# Side-chain replacements in a minibinder for a GPP34 family phosphoprotein

The starting design is a 93-residue minibinder that sits against a mostly helical patch of its target, a GPP34 family phosphoprotein from Jatrophihabitans sp.

Target: MTTLPGDTEQLALAVCRLALNPARGRLRHPHHVGIAVRAALFTELAGSGRLIGLHHPQAIGEAVTGNPLTDALHRAVAGRRPTPWRRWYGHIDADRKAATNALIEAGRWRSEGRRLVDVDPSSTVLQQQQVATLLAAKQAPETLDLALLVLLAGGYGAGSVRPGPKRSRRLAKPWLEPHLQIAGHGGDATLAALRGAFRAMHRANTLPFTSR

Starting design: LRLPESLRNYLDDVIARARRSGSRDLKGFAGDLRRVHNRELSRAELERFARKLNRVIKRHEDSDDPRDRKLAQKMKVVKRFLYQYYGIRSGDQ

Predicted structure:
């Protein structure tokens, strides 16, 4: 996967960036995208030793690293009593908006009225079609971060006509377990965050105002 | 129409794999891929290429050679890009 986003782009931002239809300047499934962005932030926290928990997320480790999106989510988890994973995907517009603003500040998007303009639209379209093709072929990416990106972007339907949270949920454990065993920490939280996210995306498919 | 740099970089890998294939069909198709890579094309020319690309994909997607199956998947990315970015159909969209 030589053309998918590399290690230098934050996973949550890559997940958000691949949701834009560059021709139309709009996110196709903004609620699903918000769920995917929050799941990405949870997996970033888990992978950096800042989050654990099988049944509910629990903030551990460093409270502040300087990344505003993961720091804000870490703070939110630390400031609440134990709260099941499913409850964390109910109010996600703030995370989607924060990721949008971060992409604009990074110069990857421009805001032009109600439209978002991708500064490199052909690269975005190519990456979206790579995601859709990998999911259709059930071809696991070679790295943890790429597997997470493909599963989450597939959940909201990057490069496809419809969201695919059921397929991504089914593929998550077999695609991720080899990588998570090697990494040595955060695996339970990562799989739990993704399961919660894909369940939330599936529920959102049945709501008329959240699937636009 | 001149293909964007991102797709041309992707095609470099696809062409290299096609040239290394044991399949005469895929080796021969590498020339077609190079022509599309290197020049500006009319919409009609890209439509003809997309139809041939789809036929080559279909001939190799179930190949016994795993390298040729993987190449067919990479060519499928090219087919899907042409549809999404330019609206170019290949006959089964």
């Amino acid at each position: 996967m030589t053309t998918l986003p590399g290690d230098t782009e934050q996973l949550a931002l890559a997940v958000c960036r691949l949701a834009l239809n560059p021709a139309r300047g709009r996110l196709r499934h903004p609620h699903h995208v918000g769920i995917a962005v929050r799941a990405a932030l949870f997996t970033e926290l888990a992978g950096s030793g800042r989050l654990i928990g099988l049944h509910h997320p629990q903030a551990i480790g460093e409270a502040v690293t300087g990344n505003p999106l993961t720091d804000a989510l870490h703070r939110a988890v630390a400031g609440r009593r134990p709260t099941p994973w499913r409850r964390w995907y109910g109010h996600i517009d703030a995370d989607r908006k924060a990721a949008t603003n971060a992409l604009i500040e990074a110069g990857r998007w421009r805001s032009e009225g109600r439209r978002l303009v991708d500064v490199d639209p052909s690269s975005t379209v190519l990456q979206q079609q790579q995601v859709a093709t990998l999911l259709a072929a059930k071809q696991a990416p070679e790295t943890l971060d790429l597997a997470l990106l493909v599963l989450l972007a597939g959940g909201y339907g990057a490069g496809s006509v419809r969201p695919g949270p059921k397929r991504s949920r089914r593929l998550a454990k077999p695609w991720l377990e080899p990588h998570l065993q090697i990494a040595g920490h955060g695996g339970d939280a990562t799989l739990a965050a993704l399961r919660g996210a894909f369940r939330a995306m599936h529920r959102a498919n049945t709501l008329p105002f959240t699937s636009r | 129409l001149r293909l964007p740099e991102s797709l041309r970089n992707y095609l470099d890998d696809v062409i290299a794999r096609a040239r290394r294939s044991g399949s005469r069909d895929l080796k021969g198709f590498a020339g077609d891929l190079r022509r599309v890579h290197n020049r500006e094309l009319s919409r009609a020319e890209l439509e003809r290429f997309a139809r041939k690309l789809n036929r080559v994909i279909k001939r190799h997607e179930d190949s016994d050679d795993p390298r040729d199956r993987k190449l067919a998947q990479k060519m499928k990315v090219v087919k899907r890009f042409l549809y999404q970015y330019y609206g170019i159909r290949s006959g089964d969209q």

Binder helix 4 lays V77, R80, F81, Q84 and Y85 along the target from S122 to T133. Alongside, the binder's loop residue P4 and helix 1 residues S6 and Y10 cover target S122, S123 and L126.

All structures and binding outcomes here are computed predictions, not laboratory measurements. Each trial alters the parent, meaning the best design so far.

## Trial 1: L7M and F81M

Problem: L7 in helix 1 grazes target L126, while F81 rests against target S122, V125 and L126. Is methionine at both positions an improvement or a regression?

Solution: A large predicted regression, with no reliable bound pose. Flexible methionines may fit less snugly than a branched chain and a flat ring, though their effects cannot be separated.

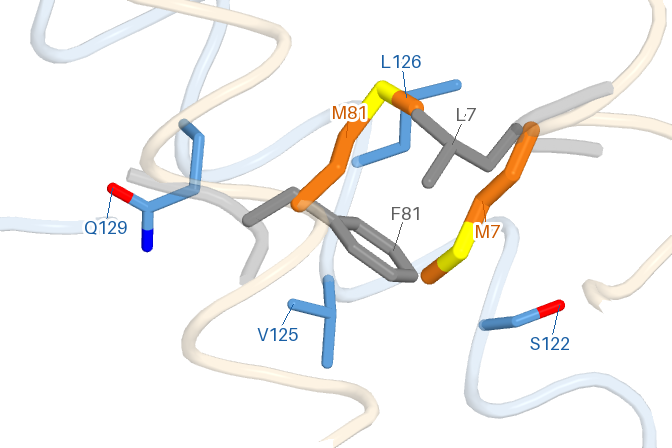
L7M and F81M laid onto the parent's pose, with old side chains gray, new ones orange, and target S122, V125, L126 and Q129 blue. The close-ups each come from a single predicted structure, whose polar contacts are dashed; some don't hold up in repeat predictions, and the text doesn't count them.

## Trial 2: R80Q and Y85H

Problem: R80 lies against target Q129, and Y85 against target S122 and V125. Do R80Q and Y85H make the binder stickier?

Solution: No, it is predicted to be far less sticky, and its placement becomes uncertain. The smaller, more polar histidine may cover V125 poorly, but either replacement could be responsible.

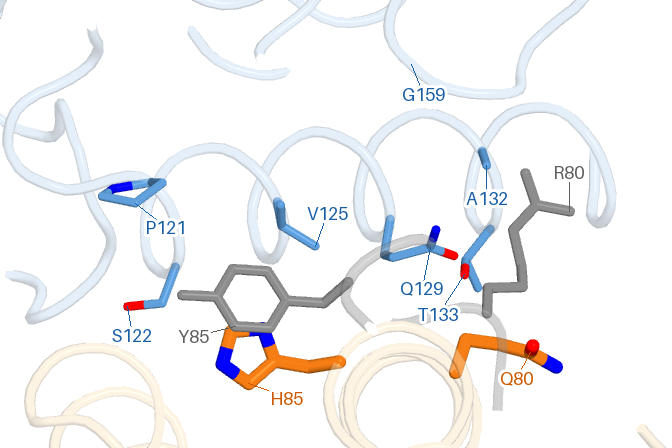
R80Q and Y85H with target residues including S122, V125, Q129 and T133.

## Trial 3: L7Q

Problem: L7 has only a glancing contact with target L126. In which direction, if any, does L7Q move binding?

Solution: Steeply downward in the prediction, which yields no dependable pose. So slight a contact hardly explains this; leucine may instead support the binder's own hydrophobic packing.

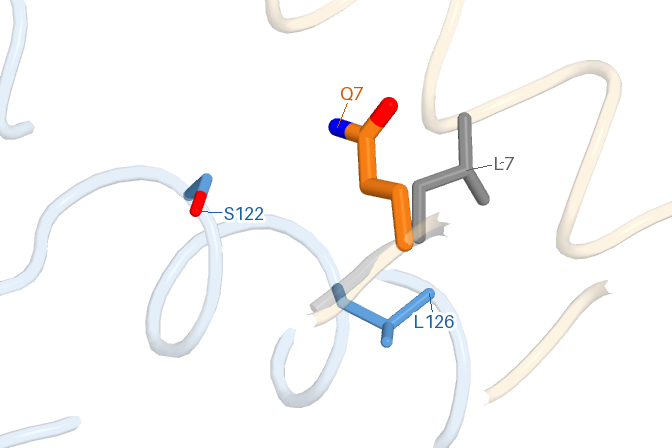
L7Q laid onto the parent's pose, near target S122 and L126.

## Trial 4: K70Q

Problem: K70 in helix 4 brushes Q139 in a target loop. Is K70Q positive, negative or null for affinity?

Solution: Positive, as predicted. Q70 forms a hydrogen bond to target E142, suggesting that the shorter, neutral amide suits this loop better than lysine does. K70Q is carried forward.

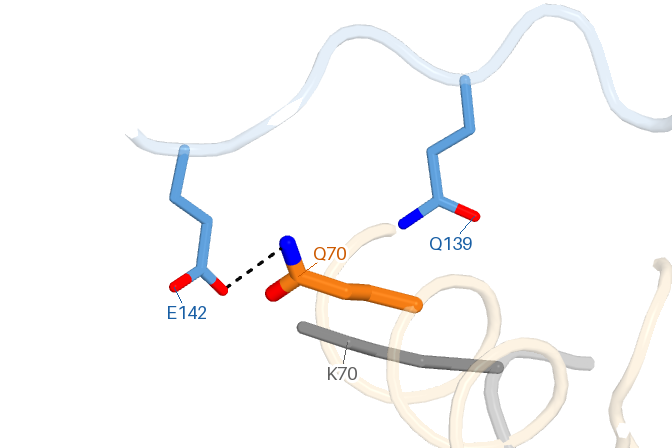
K70Q beside target Q139 and E142.

## Trial 5: R80G

Problem: In this parent, R80 lies against target Q129 and T133 and hydrogen-bonds to both. Is R80G an improvement or a regression?

Solution: A predicted improvement, although G80 hardly reaches Q129. The contacts do not explain the gain. Perhaps holding a long, charged side chain in place costs more than its hydrogen bonds return. R80G joins the parent.

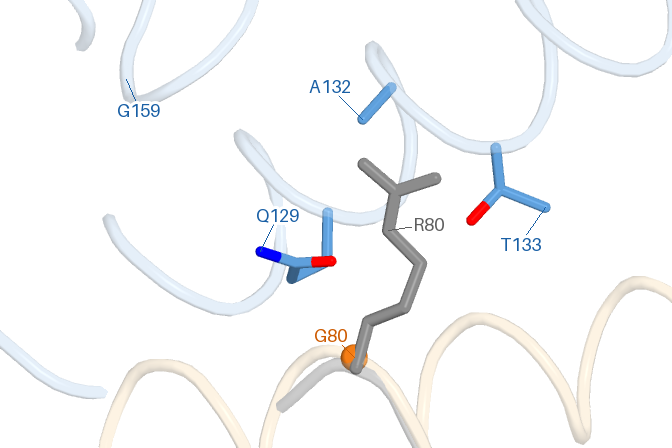
R80G with target Q129, A132, T133 and G159.

## Trial 6: F81H

Problem: The ring of F81 covers target S122, V125 and L126. Does F81H make the binder stickier?

Solution: No, much less sticky by prediction, with no convincing complex. Histidine keeps a ring but adds polar nitrogens, which probably suit the hydrophobic V125 and L126 poorly.

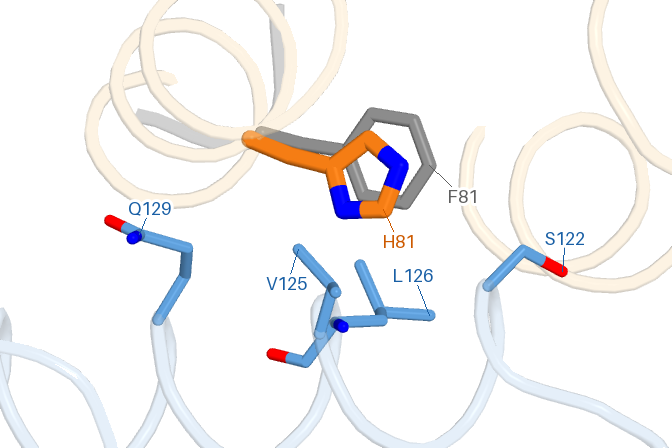
F81H laid onto the parent's pose, with target S122, V125, L126 and Q129.

## Trial 7: Y85Q

Problem: Y85 leans on target S122 and V125. Which way, if at all, does binding move with Y85Q?

Solution: Downward: predicted binding deteriorates. Q85 only skims those residues, suggesting that a slim polar chain cannot stand in for a broad aromatic face.

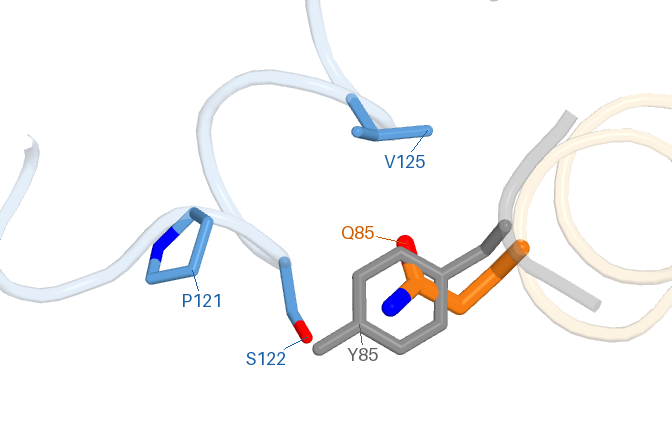
Y85Q near target P121, S122 and V125.

## Trial 8: P4L and V77N

Problem: P4 touches target S122, and V77 nestles among target Q129, Q130 and T133. Are P4L and V77N together positive, negative or null for affinity?

Solution: Strongly negative, as computed, and no trustworthy pose emerges. Losing proline may loosen the binder's loop, and burying asparagine may leave its amide without partners. Neither effect is isolated.

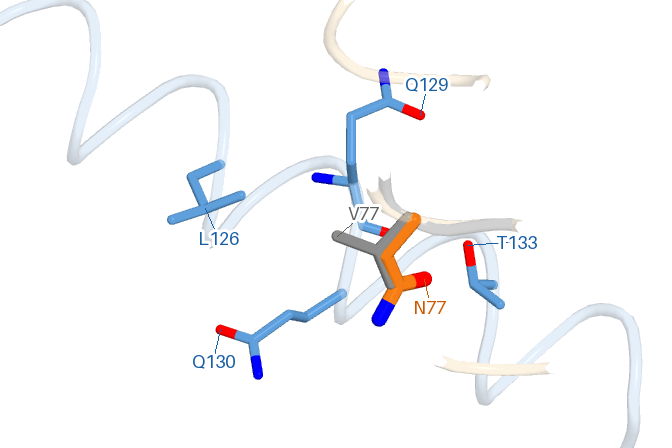
V77N laid onto the parent's pose, among target L126, Q129, Q130 and T133.

## Trial 9: Q70E and V77L

Problem: Q70 touches and hydrogen-bonds to target E142, while V77 meets target Q129, Q130 and T133. Is Q70E with V77L an improvement or a regression?

Solution: A severe predicted regression. The binder shifts, E70 has no stable contact, and L77 meets target L126, Q129 and Q130. Binder R17 loses its salt bridge to target E142, and binder Q73 and K76 leave target Q139 and T133, respectively. Repulsion between E70 and E142, leucine's extra bulk, or both could be the cause.

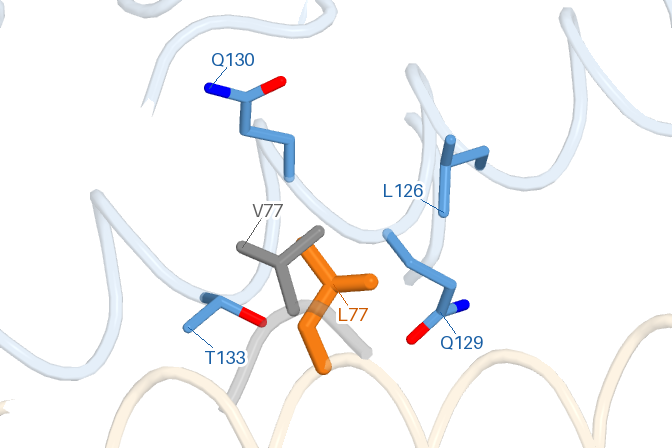
V77L with target L126, Q129, Q130 and T133.

## Trial 10: Y10F

Problem: Y10 in helix 1 rests on target L126. Does Y10F make the binder stickier?

Solution: No, it is expected to be about equally sticky. F10 keeps L126 and also reaches target Q130, so the hydroxyl appears dispensable. The parent retains Y10.

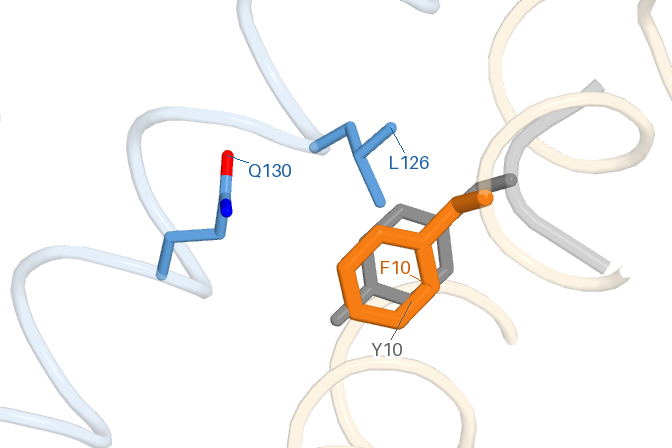
Y10F beside target L126 and Q130.

## Trial 11: V77H

Problem: V77 is tucked against target Q129, Q130 and T133. What is the direction of any change in binding with V77H?

Solution: Sharply downward, as modelled, with no well-defined pose. Although these neighbors are polar, the space between them seems to need a compact nonpolar group, and histidine is probably too large and too polar.

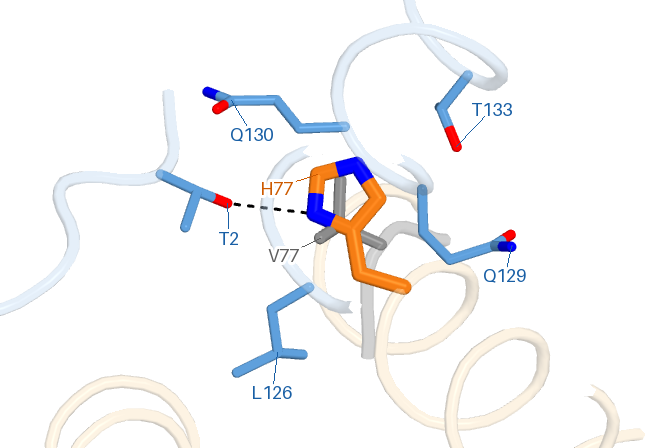
V77H with target T2, L126, Q129, Q130 and T133.

## Trial 12: Q73L and Y85W

Problem: Q73 in helix 4 contacts target Q139, and Y85 contacts target S122 and V125. Are Q73L and Y85W together positive, negative or null for affinity?

Solution: Positive in the prediction. Both keep their partners, while L73 adds target A137 and W85 adds target P121. Wider nonpolar contact plausibly outweighs the loss of binder Q70's hydrogen bond to target E142. Neither replacement can be credited alone, and both are carried forward.

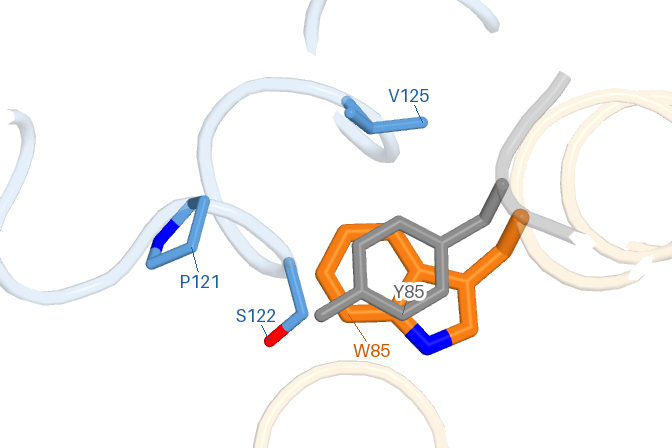
Y85W against target P121, S122 and V125.

## Trial 13: Q70M and K74H

Problem: Q70 now hydrogen-bonds to the backbone of target A140 and lies against target E142, which K74 in helix 4 just brushes. Is Q70M with K74H an improvement or a regression?

Solution: Neither; predicted binding is on par, and the parent stays. M70 touches target Q139 and E142, H74 hydrogen-bonds to E142, and binder Y10, D13 and H74 meet target M1. These gains may simply offset the lost backbone bond.

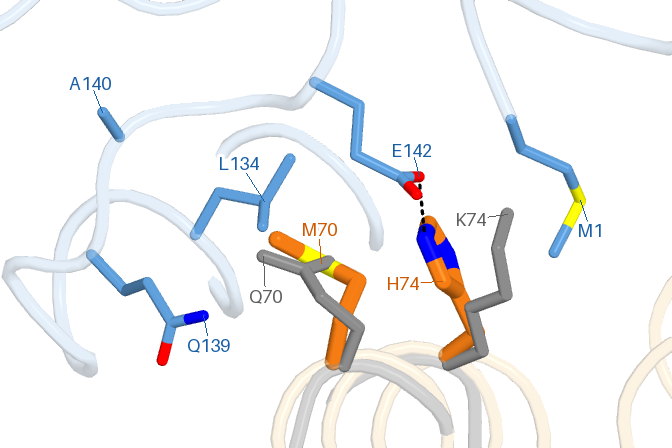
Q70M and K74H with target M1, L134, Q139, A140 and E142.

## Trial 14: W85H

Problem: W85 spans target P121, S122 and V125. Does W85H make the binder stickier?

Solution: No, less sticky, as computed. H85 retains only a faint contact with S122. Like glutamine earlier, it seems too small and polar to cover this patch.

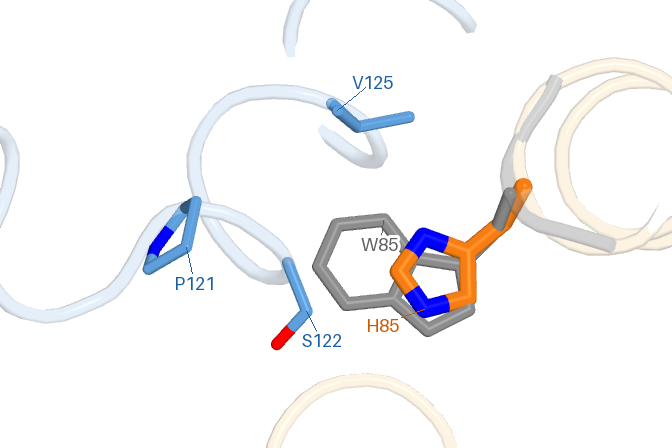
W85H near target P121, S122 and V125.

## Trial 15: Y10I

Problem: Y10 sets its ring against target L126. In which direction, if any, does Y10I move binding?

Solution: Downward: predicted binding deteriorates greatly. I10 makes no lasting target contact, and the pose moves. Binder L73 gains target T133 and binder V77 gains target L126, but binder S6 loses its hydrogen bond to the target's S123 backbone, and binder R17 and Q70 leave target E142. Since phenylalanine is tolerated, a ring's reach probably helps hold the binder in position.

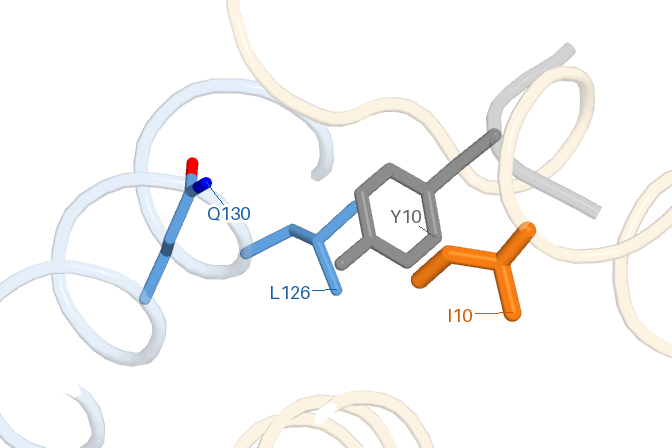
Y10I beside target L126 and Q130.

## Trial 16: L73F and Q84N

Problem: L73 sits against target A137 and Q139, and Q84 against target V125. Are L73F and Q84N together positive, negative or null for affinity?

Solution: Heavily negative, by prediction. F73 keeps the same partners, N84 trades V125 for a hydrogen bond to target Q129, and binder Q70 regains its bond to target E142. The contacts do not readily explain so large a drop; crowding by F73 or reduced cover of V125 may contribute.

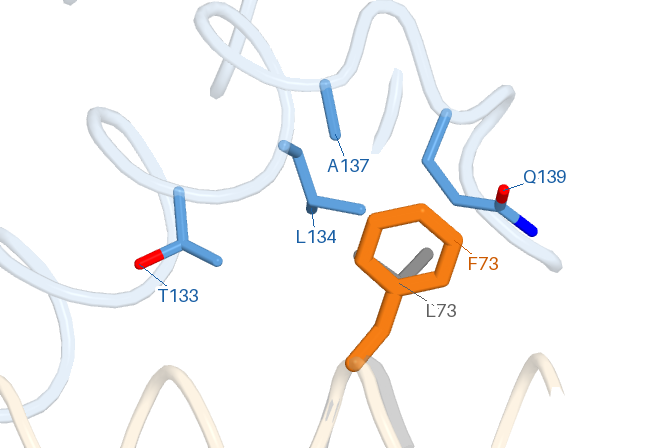
L73F with target T133, L134, A137 and Q139.

## Trial 17: L73F and W85R

Problem: L73 meets target A137 and Q139, while W85 covers target P121, S122 and V125. Is L73F with W85R an improvement or a regression?

Solution: A major predicted regression, leaving the pose unresolved. Charged arginine is probably a poor match for P121 and V125. L73F appears in this setback and the previous one, but neither isolates it.

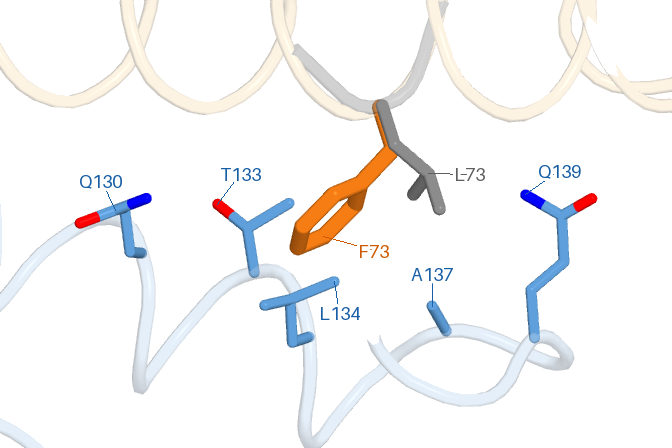
L73F laid onto the parent's pose, near target residues including T133, A137 and Q139.

## Trial 18: K76M

Problem: K76 in helix 4 lies along target T133. Does K76M make the binder stickier?

Solution: No, about equally sticky in the prediction. M76 keeps the contact, which suggests that it depends on the chain's nonpolar stretch more than on charge. The parent retains K76.

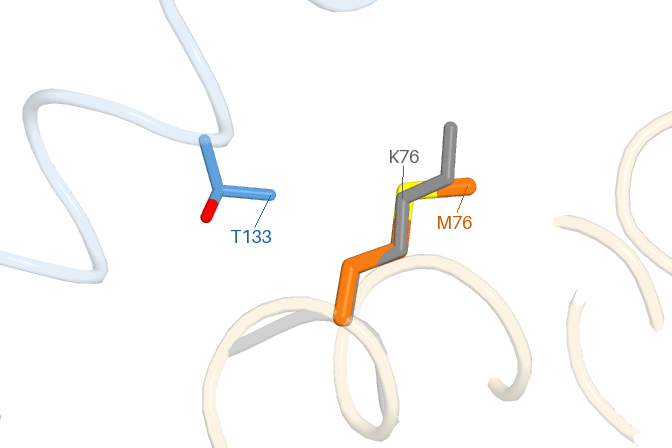
K76M beside target T133.

## The resulting design and what the target wants

The best design overall comes from trial 12. It carries K70Q, Q73L, R80G and Y85W, has a confidently modelled interface, and is predicted to bind far better than the start.

Final design: LRLPESLRNYLDDVIARARRSGSRDLKGFAGDLRRVHNRELSRAELERFARKLNRVIKRHEDSDDPRDRQLALKMKVVKGFLYQWYGIRSGDQ

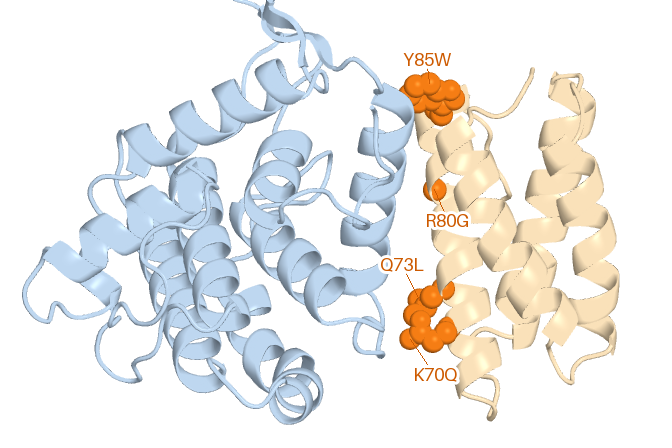
The whole final complex, with the target pale blue, the binder pale orange, and side chains that differ from the start as orange spheres.

The predictions favor aromatic cover of the target's P121 to L126 stretch: phenylalanine at binder position 81, a large ring such as tryptophan at 85, and tyrosine or phenylalanine at 10. They also favor a compact valine at 77, against target Q129, Q130 and T133, along with leucine at 7 and glycine over arginine at 80.

At the target's A137 to E142 loop, the preferred design offers L73, a neutral Q70 and a salt bridge from R17. Binder position 76 accepts lysine or methionine, and methionine at 70 is tolerated together with histidine at 74.

The predictions argue against polar replacements at binder positions 7, 77 and 81, smaller polar side chains at 85, and isoleucine in place of the ring at 10. Glutamate at 70, phenylalanine at 73, leucine at 4 or 77, asparagine at 84 and arginine at 85 also call for caution, although each appears only alongside another replacement.